Q: The target is a Magnetospirillum protein containing a START domain of the coenzyme Q-binding COQ10 type.

Its sequence, possibly just one domain: MALSGRMRADFPGLTPAQLYAIAADIEAYPTFIPWCRAARIVERADGIWRVENHFGAGPVDVTFTSLARPAPPDRLEITSTDGPFRDFRLAWRFAPIKTGGARAIAEYRLALKSPLLQGLAALSMGEVERRVLHNFHARACAIYKV

The starting minibinder, of 86 residues: MDYIVTLRLSTDDGEEEFILLLFGDDDDEASDDQIAAALERAAEAAPGLRSLTARLVSAAGTIKTFWLTRDDDGKITIRNSTHTVQ

Predicted starting complex, target first:
């Protein structure tokens, strides 16, 4: 049993490459990804980045390794089967908008190892989506002064 | 409101504990009934689960506790309470 969803946001005045740079700056994720305490690229090989992640708040710390597959200038895929994940996938895409600016699309699939955790995660996903989009937008505004 | 959730489980194989985060805003926060229903569905998918305590604590001091038990006939009963500490 898996959860899936799609997030979309439009950024007037920015390019797909500028949005890609935000998503690909994985070590900056603690500044804008909800509850991310740390993300560190520990290996880069064969076009794949191995990332150690810490998520949590207060006494909570969940750790896991993920694999990031950058495809510059406009796509990035992150996957994991470590820690709580039976199968996690997040695929970023960035495209120009006909009227100017750029569109970010993120698609995800989340299958947790525990059916109990999977059931509770479903209650959070709407808010997680809103926070990711909000914070990505805020990060873009901070970096690019728009 | 966000909650840190501690789940304590008793199964046929022993006891386990999980900690996770439950995210919500004031307008789209999961209700007690929705949380209870999610716990019940998860228990139905895990036939070795005998009991569960879920304790949800927010930064604002709201504490929600859910108790789920399965009897020898497989019947699931769930109760909950909510308390705010100031």
């Amino acid at each position: 049993m898996a959860l899936s969803g799609r997030m979309r946001a439009d950024f007037p005045g920015l390019t797909p490459a500028q949005l890609y740079a935000i998503a690909a700056d994985i070590e900056a994720y603690p500044t804008f990804i909800p509850w991310c305490r740390a993300a560190r690229i520990v290996e880069r090989a064969d076009g794949i980045w191995r990332v150690e992640n810490h998520f949590g708040a207060g006494p909570v710390d969940v750790t896991f390794t993920s694999l990031a597959r950058p495809a510059p200038p406009d796509r990035l895929e992150i996957t994991s089967t470590d820690g709580p994940f039976r199968d996690f996938r997040l695929a970023w895409r960035f495209a120009p908008i006909k009227t100017g600016g750029a569109r970010a699309i993120a698609e995800y699939r989340l299958a947790l190892k525990s059916p109990l955790l999977q059931g509770l995660a479903a209650l959070s996903m709407g808010e997680v989506e809103r926070r990711v989009l909000h914070n990505f937008h805020a990060r873009a505004c901070a970096i690019y002064k728009v | 409101m966000d909650y840190i959730v501690t789940l304590r489980l008793s199964t046929d194989d022993g006891e386990e504990e999980f900690i996770l985060l439950l995210f919500g805003d004031d307008d789209d926060e999961a209700s007690d009934d929705q949380i209870a229903a999610a716990l019940e569905r998860a228990a139905e998918a895990a036939p070795g689960l005998r009991s569960l305590t879920a304790r949800l604590v927010s930064a604002a001091g709201t504490i929600k506790t859910f108790w789920l038990t399965r009897d020898d006939d497989g019947k699931i009963t769930i109760r909950n309470s909510t308390h705010t500490v100031q």

What is the site like?

A: It is largely nonpolar. The target's helical residues include Leu116, Leu117, Leu120 and Leu123, followed by the polar Ser124, Glu127 and Arg131. Loops and strands add Trp35, Ala57, Pro59 and Val60. All structures and binding outcomes here are computed predictions, with nothing measured. Substitutions are in the binder, and each mutant is compared with the reference, the best design so far.

Q: How does L20M look for binding?

A: Promising: predicted binding improves greatly, and this mutant becomes the reference. With Leu20 in its second strand, the binder has no reliable placement, whereas Met20 settles against the target's Leu117 and Leu120. Flexible, unbranched methionine probably fits these leucines more easily.

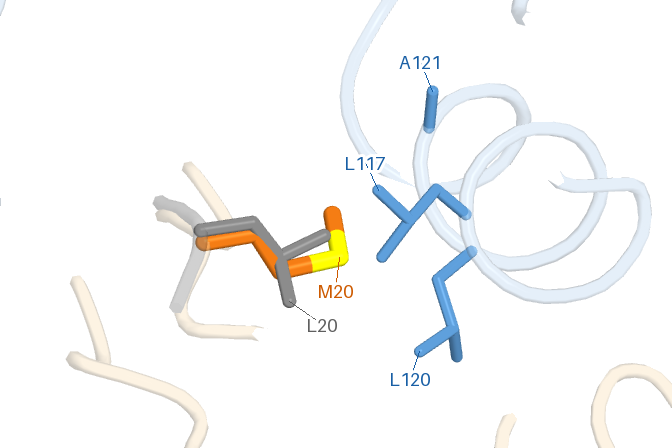
L20M, with the old side chain in gray, the new in orange, and target Leu117, Leu120 and Ala121 in blue. In every panel, a dashed line is a polar contact in that particular model; a bond that most other predictions lack is treated as absent in the text.

Q: V5L with L21Q would impair recognition of the target. True?

A: True, predicted recognition is severely impaired. Binder Val5 has no consistent partner, but Leu21 rests on target Trp35, Ala57 and Val60, and the mutant cannot be placed reliably. Polar glutamine on that greasy patch is the likelier cause, though the substitutions are not separated.

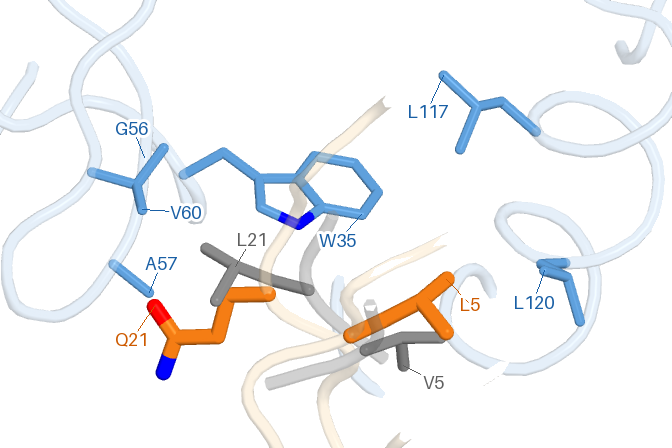
L21Q and V5L with target Trp35, Ala57, Val60, Leu117 and Leu120.

Q: Is the D25Y, I35W mutant worth synthesizing for tighter binding?

A: No, it is predicted to bind worse. Binder Tyr25 escapes the like-charge pairing of Asp25 with target Glu127 but finds no steady partner. In the binder's first helix, Ile35 meets target Leu123, and tryptophan reaches Leu120 too. Binder Leu22 loses Leu123, however, perhaps through crowding.

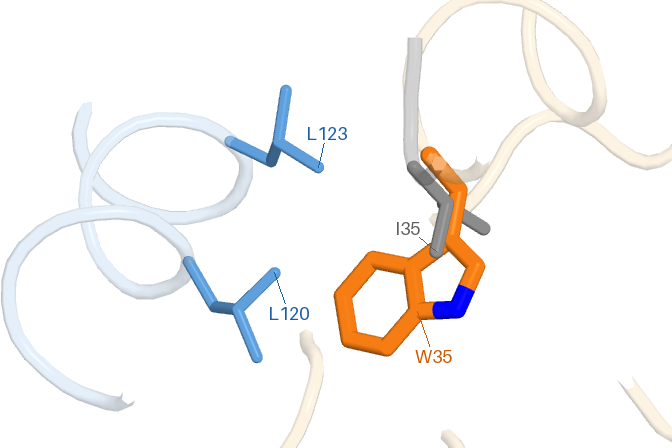
I35W beside target Leu120 and Leu123.

Q: How do L22T and F23S look together?

A: Poor; modelled binding deteriorates sharply, leaving no convincing pose. In the reference, Leu22 touches target Leu123, while Phe23 covers target Trp35, Ser124, Glu127 and Val128 and makes a backbone hydrogen bond to Ser124. Two small polar replacements presumably strip away too much nonpolar surface.

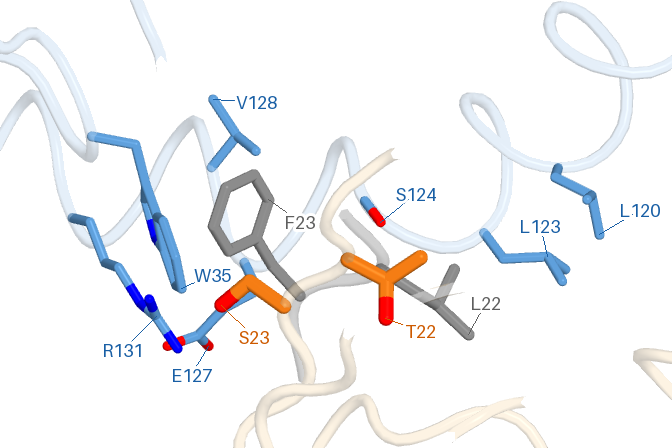
F23S and L22T laid onto the earlier pose, with target Trp35, Leu123 and Ser124.

Q: D2Q with L39W would impair recognition. True?

A: True, and heavily so in the prediction, which finds no dependable arrangement. Binder Asp2 forms a salt bridge with target Arg131, and the binder's helical Leu39 lies against target Leu120. Glutamine lacks the charge and tryptophan may be too bulky; either could be responsible.

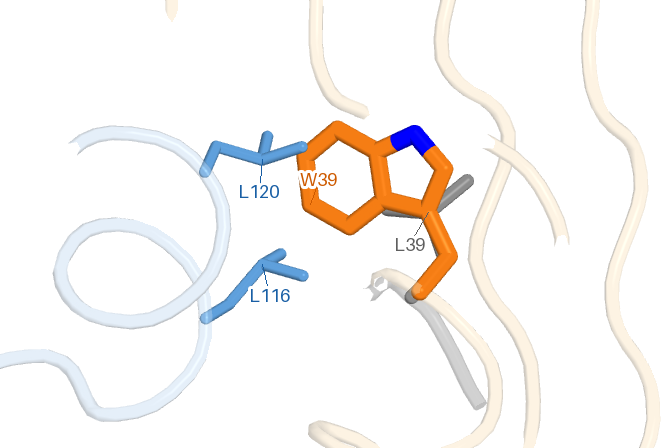
L39W superimposed on the earlier pose, near target Leu116 and Leu120.

Q: Is L7I worth making if I want tighter binding?

A: Probably not; predicted binding looks about unchanged, so the reference keeps Leu7. That first-strand leucine touches target Leu116 and Leu120, while isoleucine reaches only Leu116. Its contact with Leu120 seems dispensable.

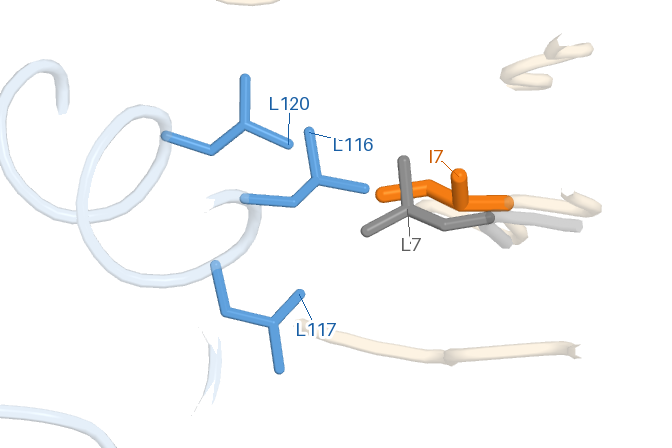
L7I with target Leu116, Leu117 and Leu120.

Q: How does F18I with F23G look?

A: Poor; computed binding is far worse, and the placement becomes uncertain. Binder Phe18 leans on target Leu117, and Phe23 fills the area around target Trp35. Glycine removes that side chain and may loosen the strand, although Ile18 could share the blame.

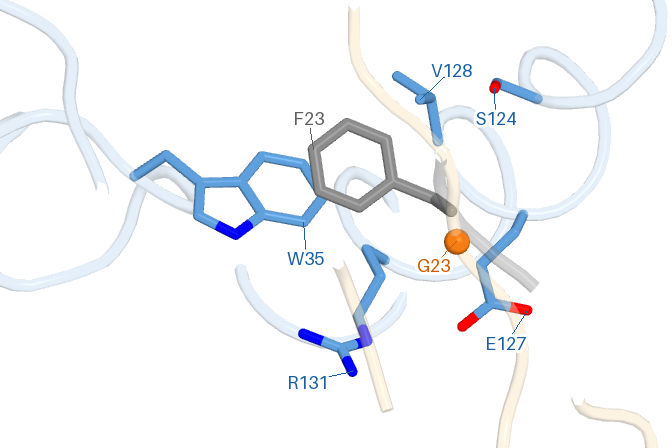
F23G with target Trp35, Ser124, Glu127 and Val128.

Q: I19V would impair recognition. True?

A: Not true; predicted recognition stays about steady, and the reference stands. Both residues suit a strand and touch target Val60, so the shorter one appears sufficient. Binder Ala38 loses contact with target Leu123 at no evident cost.

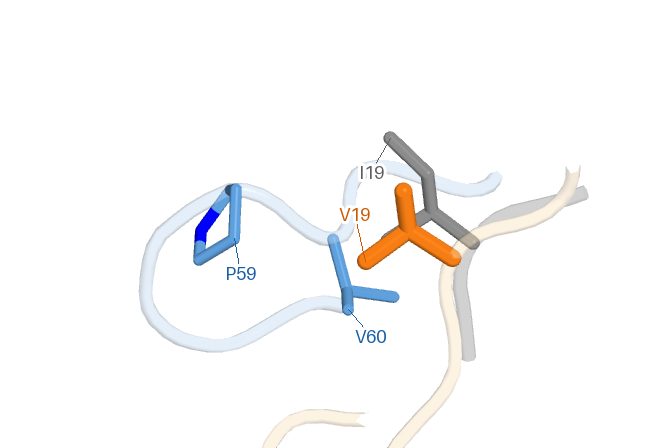
I19V beside target Pro59 and Val60.

Q: Is L52R worth synthesizing?

A: No, it is expected to bind far worse. Leu52, in the binder's third strand, contacts target Leu116, and with arginine no trustworthy pose emerges. A long, charged side chain is probably costly in this oily setting.

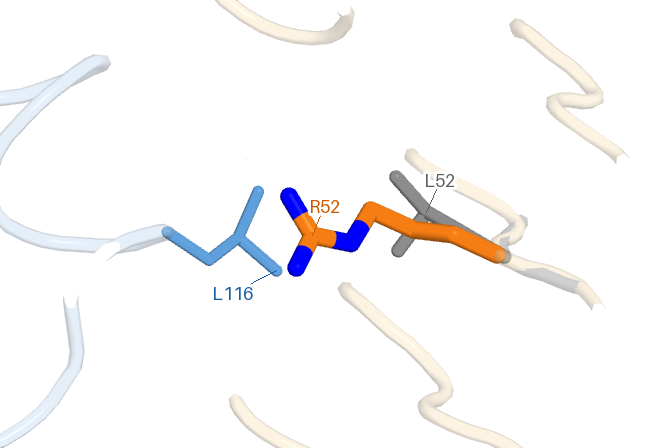
L52R laid onto the earlier pose, beside target Leu116.

Q: How does F23N look for binding?

A: Poor; predicted binding falls steeply, with no settled placement. This substitution isolates binder position 23. Small, polar asparagine apparently cannot replace the ring's packing around target Trp35 and Ser124, even though its backbone could still offer the hydrogen bond.

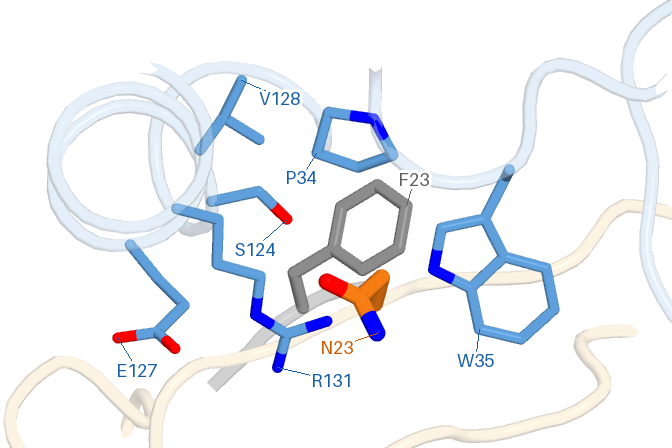
F23N superimposed on the earlier pose, with target Trp35, Ser124, Glu127 and Val128.

Q: M20L with L22F would impair recognition. True?

A: True, modelled recognition is badly impaired and the pose is unresolved. In the reference, Met20 meets target Leu117 and Leu120, and Leu22 meets target Leu123. Undoing the favorable L20M could explain the loss, so the share due to phenylalanine is unclear.

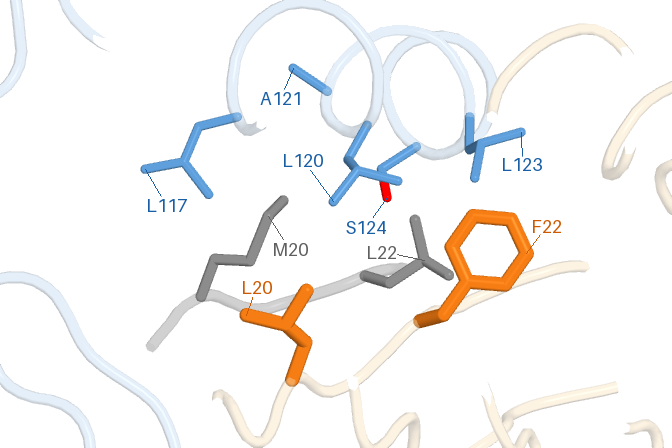
L22F and M20L with target Leu117, Leu120 and Leu123.

Q: Is L22P with L52F worth making for tighter binding?

A: No, the prediction is much weaker binding, without a credible pose. Binder Leu22 and Leu52 normally touch target Leu123 and Leu116, respectively. Proline lacks a backbone amide hydrogen and may distort the second strand, while phenylalanine may crowd the third.

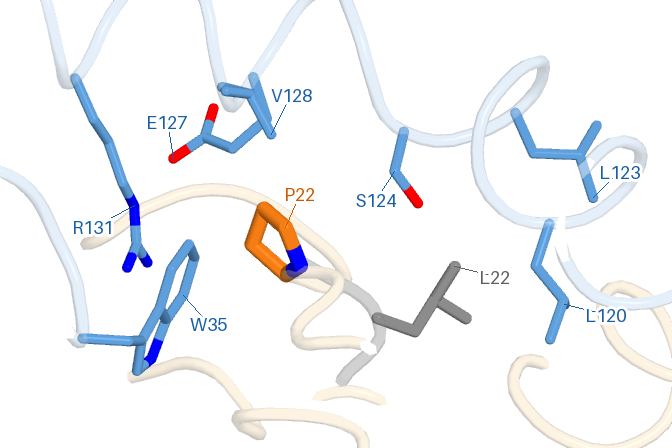
L22P with target Leu120, Leu123 and Ser124.

Q: How does D25Y look on its own?

A: Poor; predicted binding deteriorates. Binder Asp25 sits near the like-charged target Glu127, whereas Tyr25 lies against target Leu123 and hydrogen-bonds to its backbone. Those changes look favorable, so the contacts do not explain the result.

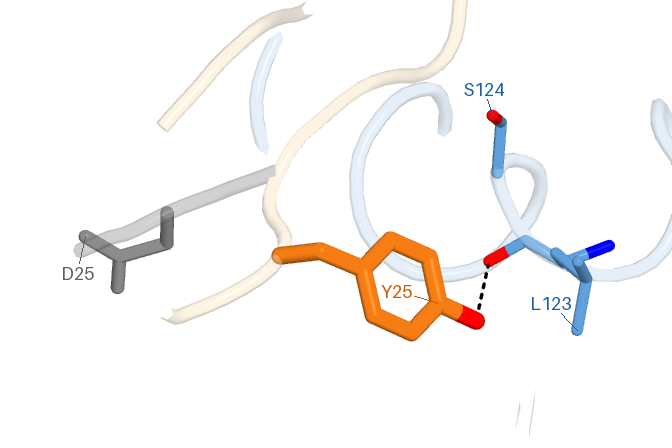
D25Y near target Leu123 and Ser124, with the old binder laid onto the new pose.

Q: F23L with L52V would impair recognition. True?

A: Not true; predicted recognition improves, and both join Met20 in the new reference. Binder Leu23 gives up target Val128 but retains Trp35, Ser124, Glu127 and the backbone hydrogen bond. Binder Val52 touches target Leu116, as leucine does. Position 23 evidently needs no aromatic ring, but the contacts do not account for the gain, and neither substitution can be credited alone.

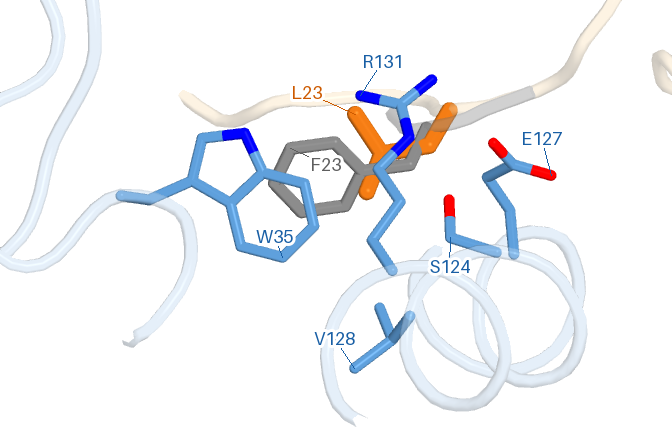
F23L with target Trp35, Ser124, Glu127 and Val128.

Q: Is the L7Y, L22I mutant worth synthesizing?

A: No, it is predicted to bind far worse, with no clear docking position. Binder Leu7 lies on target Leu116 and Leu120, where tyrosine may be too large and polar. Isoleucine branches closer to the backbone than binder Leu22 and might fit target Leu123 less well.

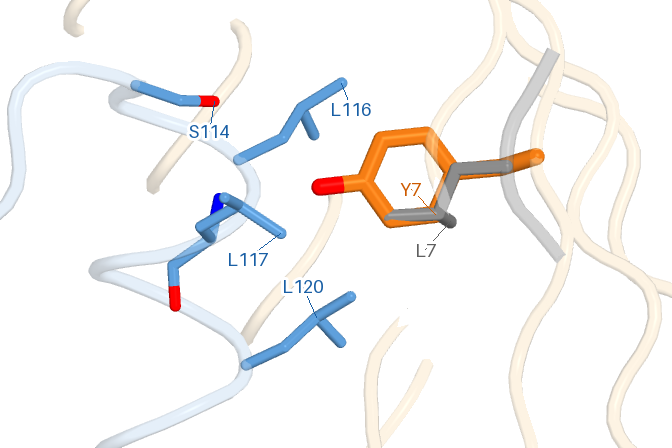
L7Y with target Ser114, Leu116, Leu117 and Leu120.

Q: How do D2T and L22F look together?

A: Poor; computed binding deteriorates greatly. Binder Thr2 trades the salt bridge with target Arg131 for packing and a hydrogen bond with target Trp35. Binder Phe22 adds target Leu120 to the existing Leu123 contact. Other contacts shift too: binder Leu7 moves from target Leu116 to Leu117, and binder Leu23 stops packing against target Ser124. The lost charge pair or the rearrangement may outweigh the additions.

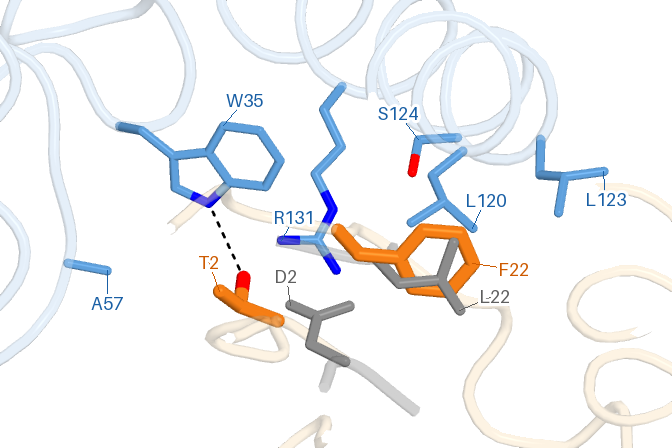
L22F and D2T with target Trp35, Leu120, Leu123 and Arg131.

Q: L23P with A38R would impair recognition. True?

A: True, predicted recognition suffers severely, and no reliable complex appears. Proline could disrupt the strand where binder Leu23 hydrogen-bonds to target Ser124. Arginine brings bulk and charge where the binder's helical Ala38 nestles against target Leu123. Either might suffice.

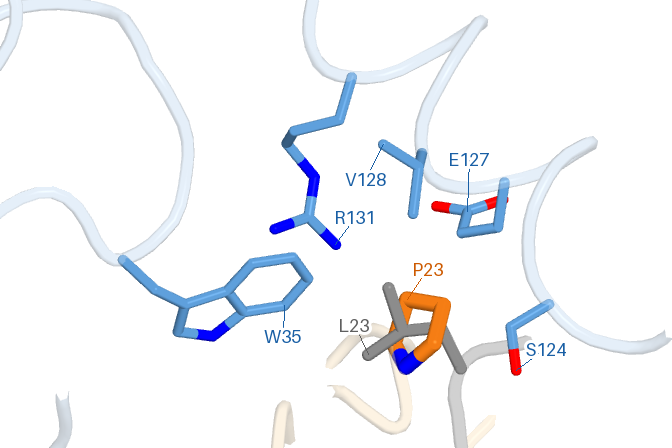
L23P with target Trp35, Ser124 and Glu127.

Q: Is L9A with D25L worth making for tighter binding?

A: Yes, likely worth it: predicted binding improves, making this the reference. Binder Leu9 rests on target Leu116, which Ala9 only grazes. Binder Leu25 removes the negative charge near target Glu127 and just brushes Leu123. Elsewhere, binder Phe18, Leu22 and Ala46 gain target Ser114, Leu120 and Pro115, respectively, while binder Asp28 loses its salt bridge to target Arg130 and binder Ala30 leaves Leu123. The binder may be settling differently. Charge relief alone is a doubtful explanation, since D25Y also provides it, and neither substitution is isolated.

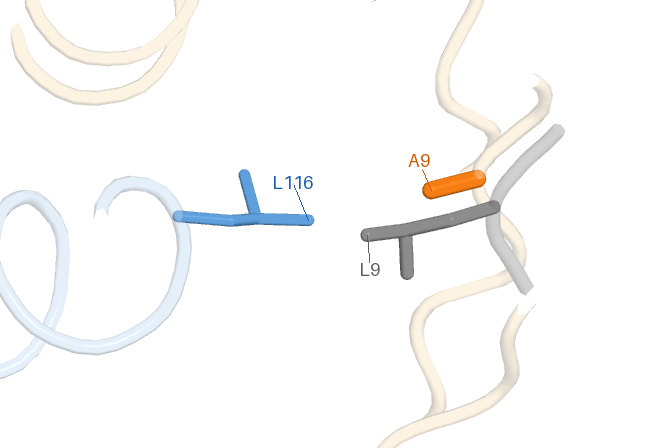
L9A beside target Leu116.

Q: Which design is best overall?

A: That last mutant, carrying L9A, L20M, F23L, D25L and L52V. It has a confidently modelled interface and is predicted to bind far better than the start.

Its sequence: MDYIVTLRASTDDGEEEFIMLLLGLDDDEASDDQIAAALERAAEAAPGLRSVTARLVSAAGTIKTFWLTRDDDGKITIRNSTHTVQ

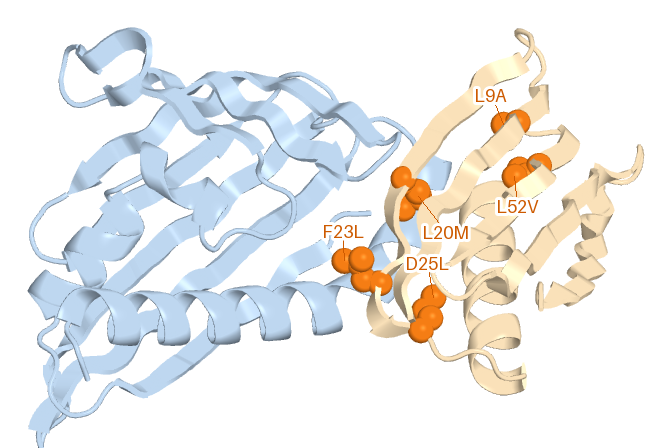
The whole final complex, with the target pale blue, the binder pale orange and side chains that differ from the start as orange spheres.

Q: What does this target want from a binder?

A: The predictions favor a nonpolar second strand at the heart of the interface. Methionine at binder position 20, against target Leu117 and Leu120, has the clearest support. Leucines at 21 and 23 flank target Trp35, with 23 also making the backbone hydrogen bond to Ser124, and leucine at 22 meets target Leu120 and Leu123. Binder Phe18 covers target Leu116 and Leu117, while position 19 accepts isoleucine or valine.

Around that strand, the favored design sets aliphatic side chains at 7, 35, 38, 39, 42 and 52 against the target's helical leucines, and keeps binder Asp2 paired with target Arg131. Alanine at 9 and leucine at 25 are favored as a pair.

The predictions argue against a small polar residue at 23, arginine at 52 and tyrosine at 25. Less certainly, because the evidence comes from paired substitutions, they disfavor proline or glycine in the second strand, polar residues at 21 and 22, and bulky aromatics facing the target's leucines.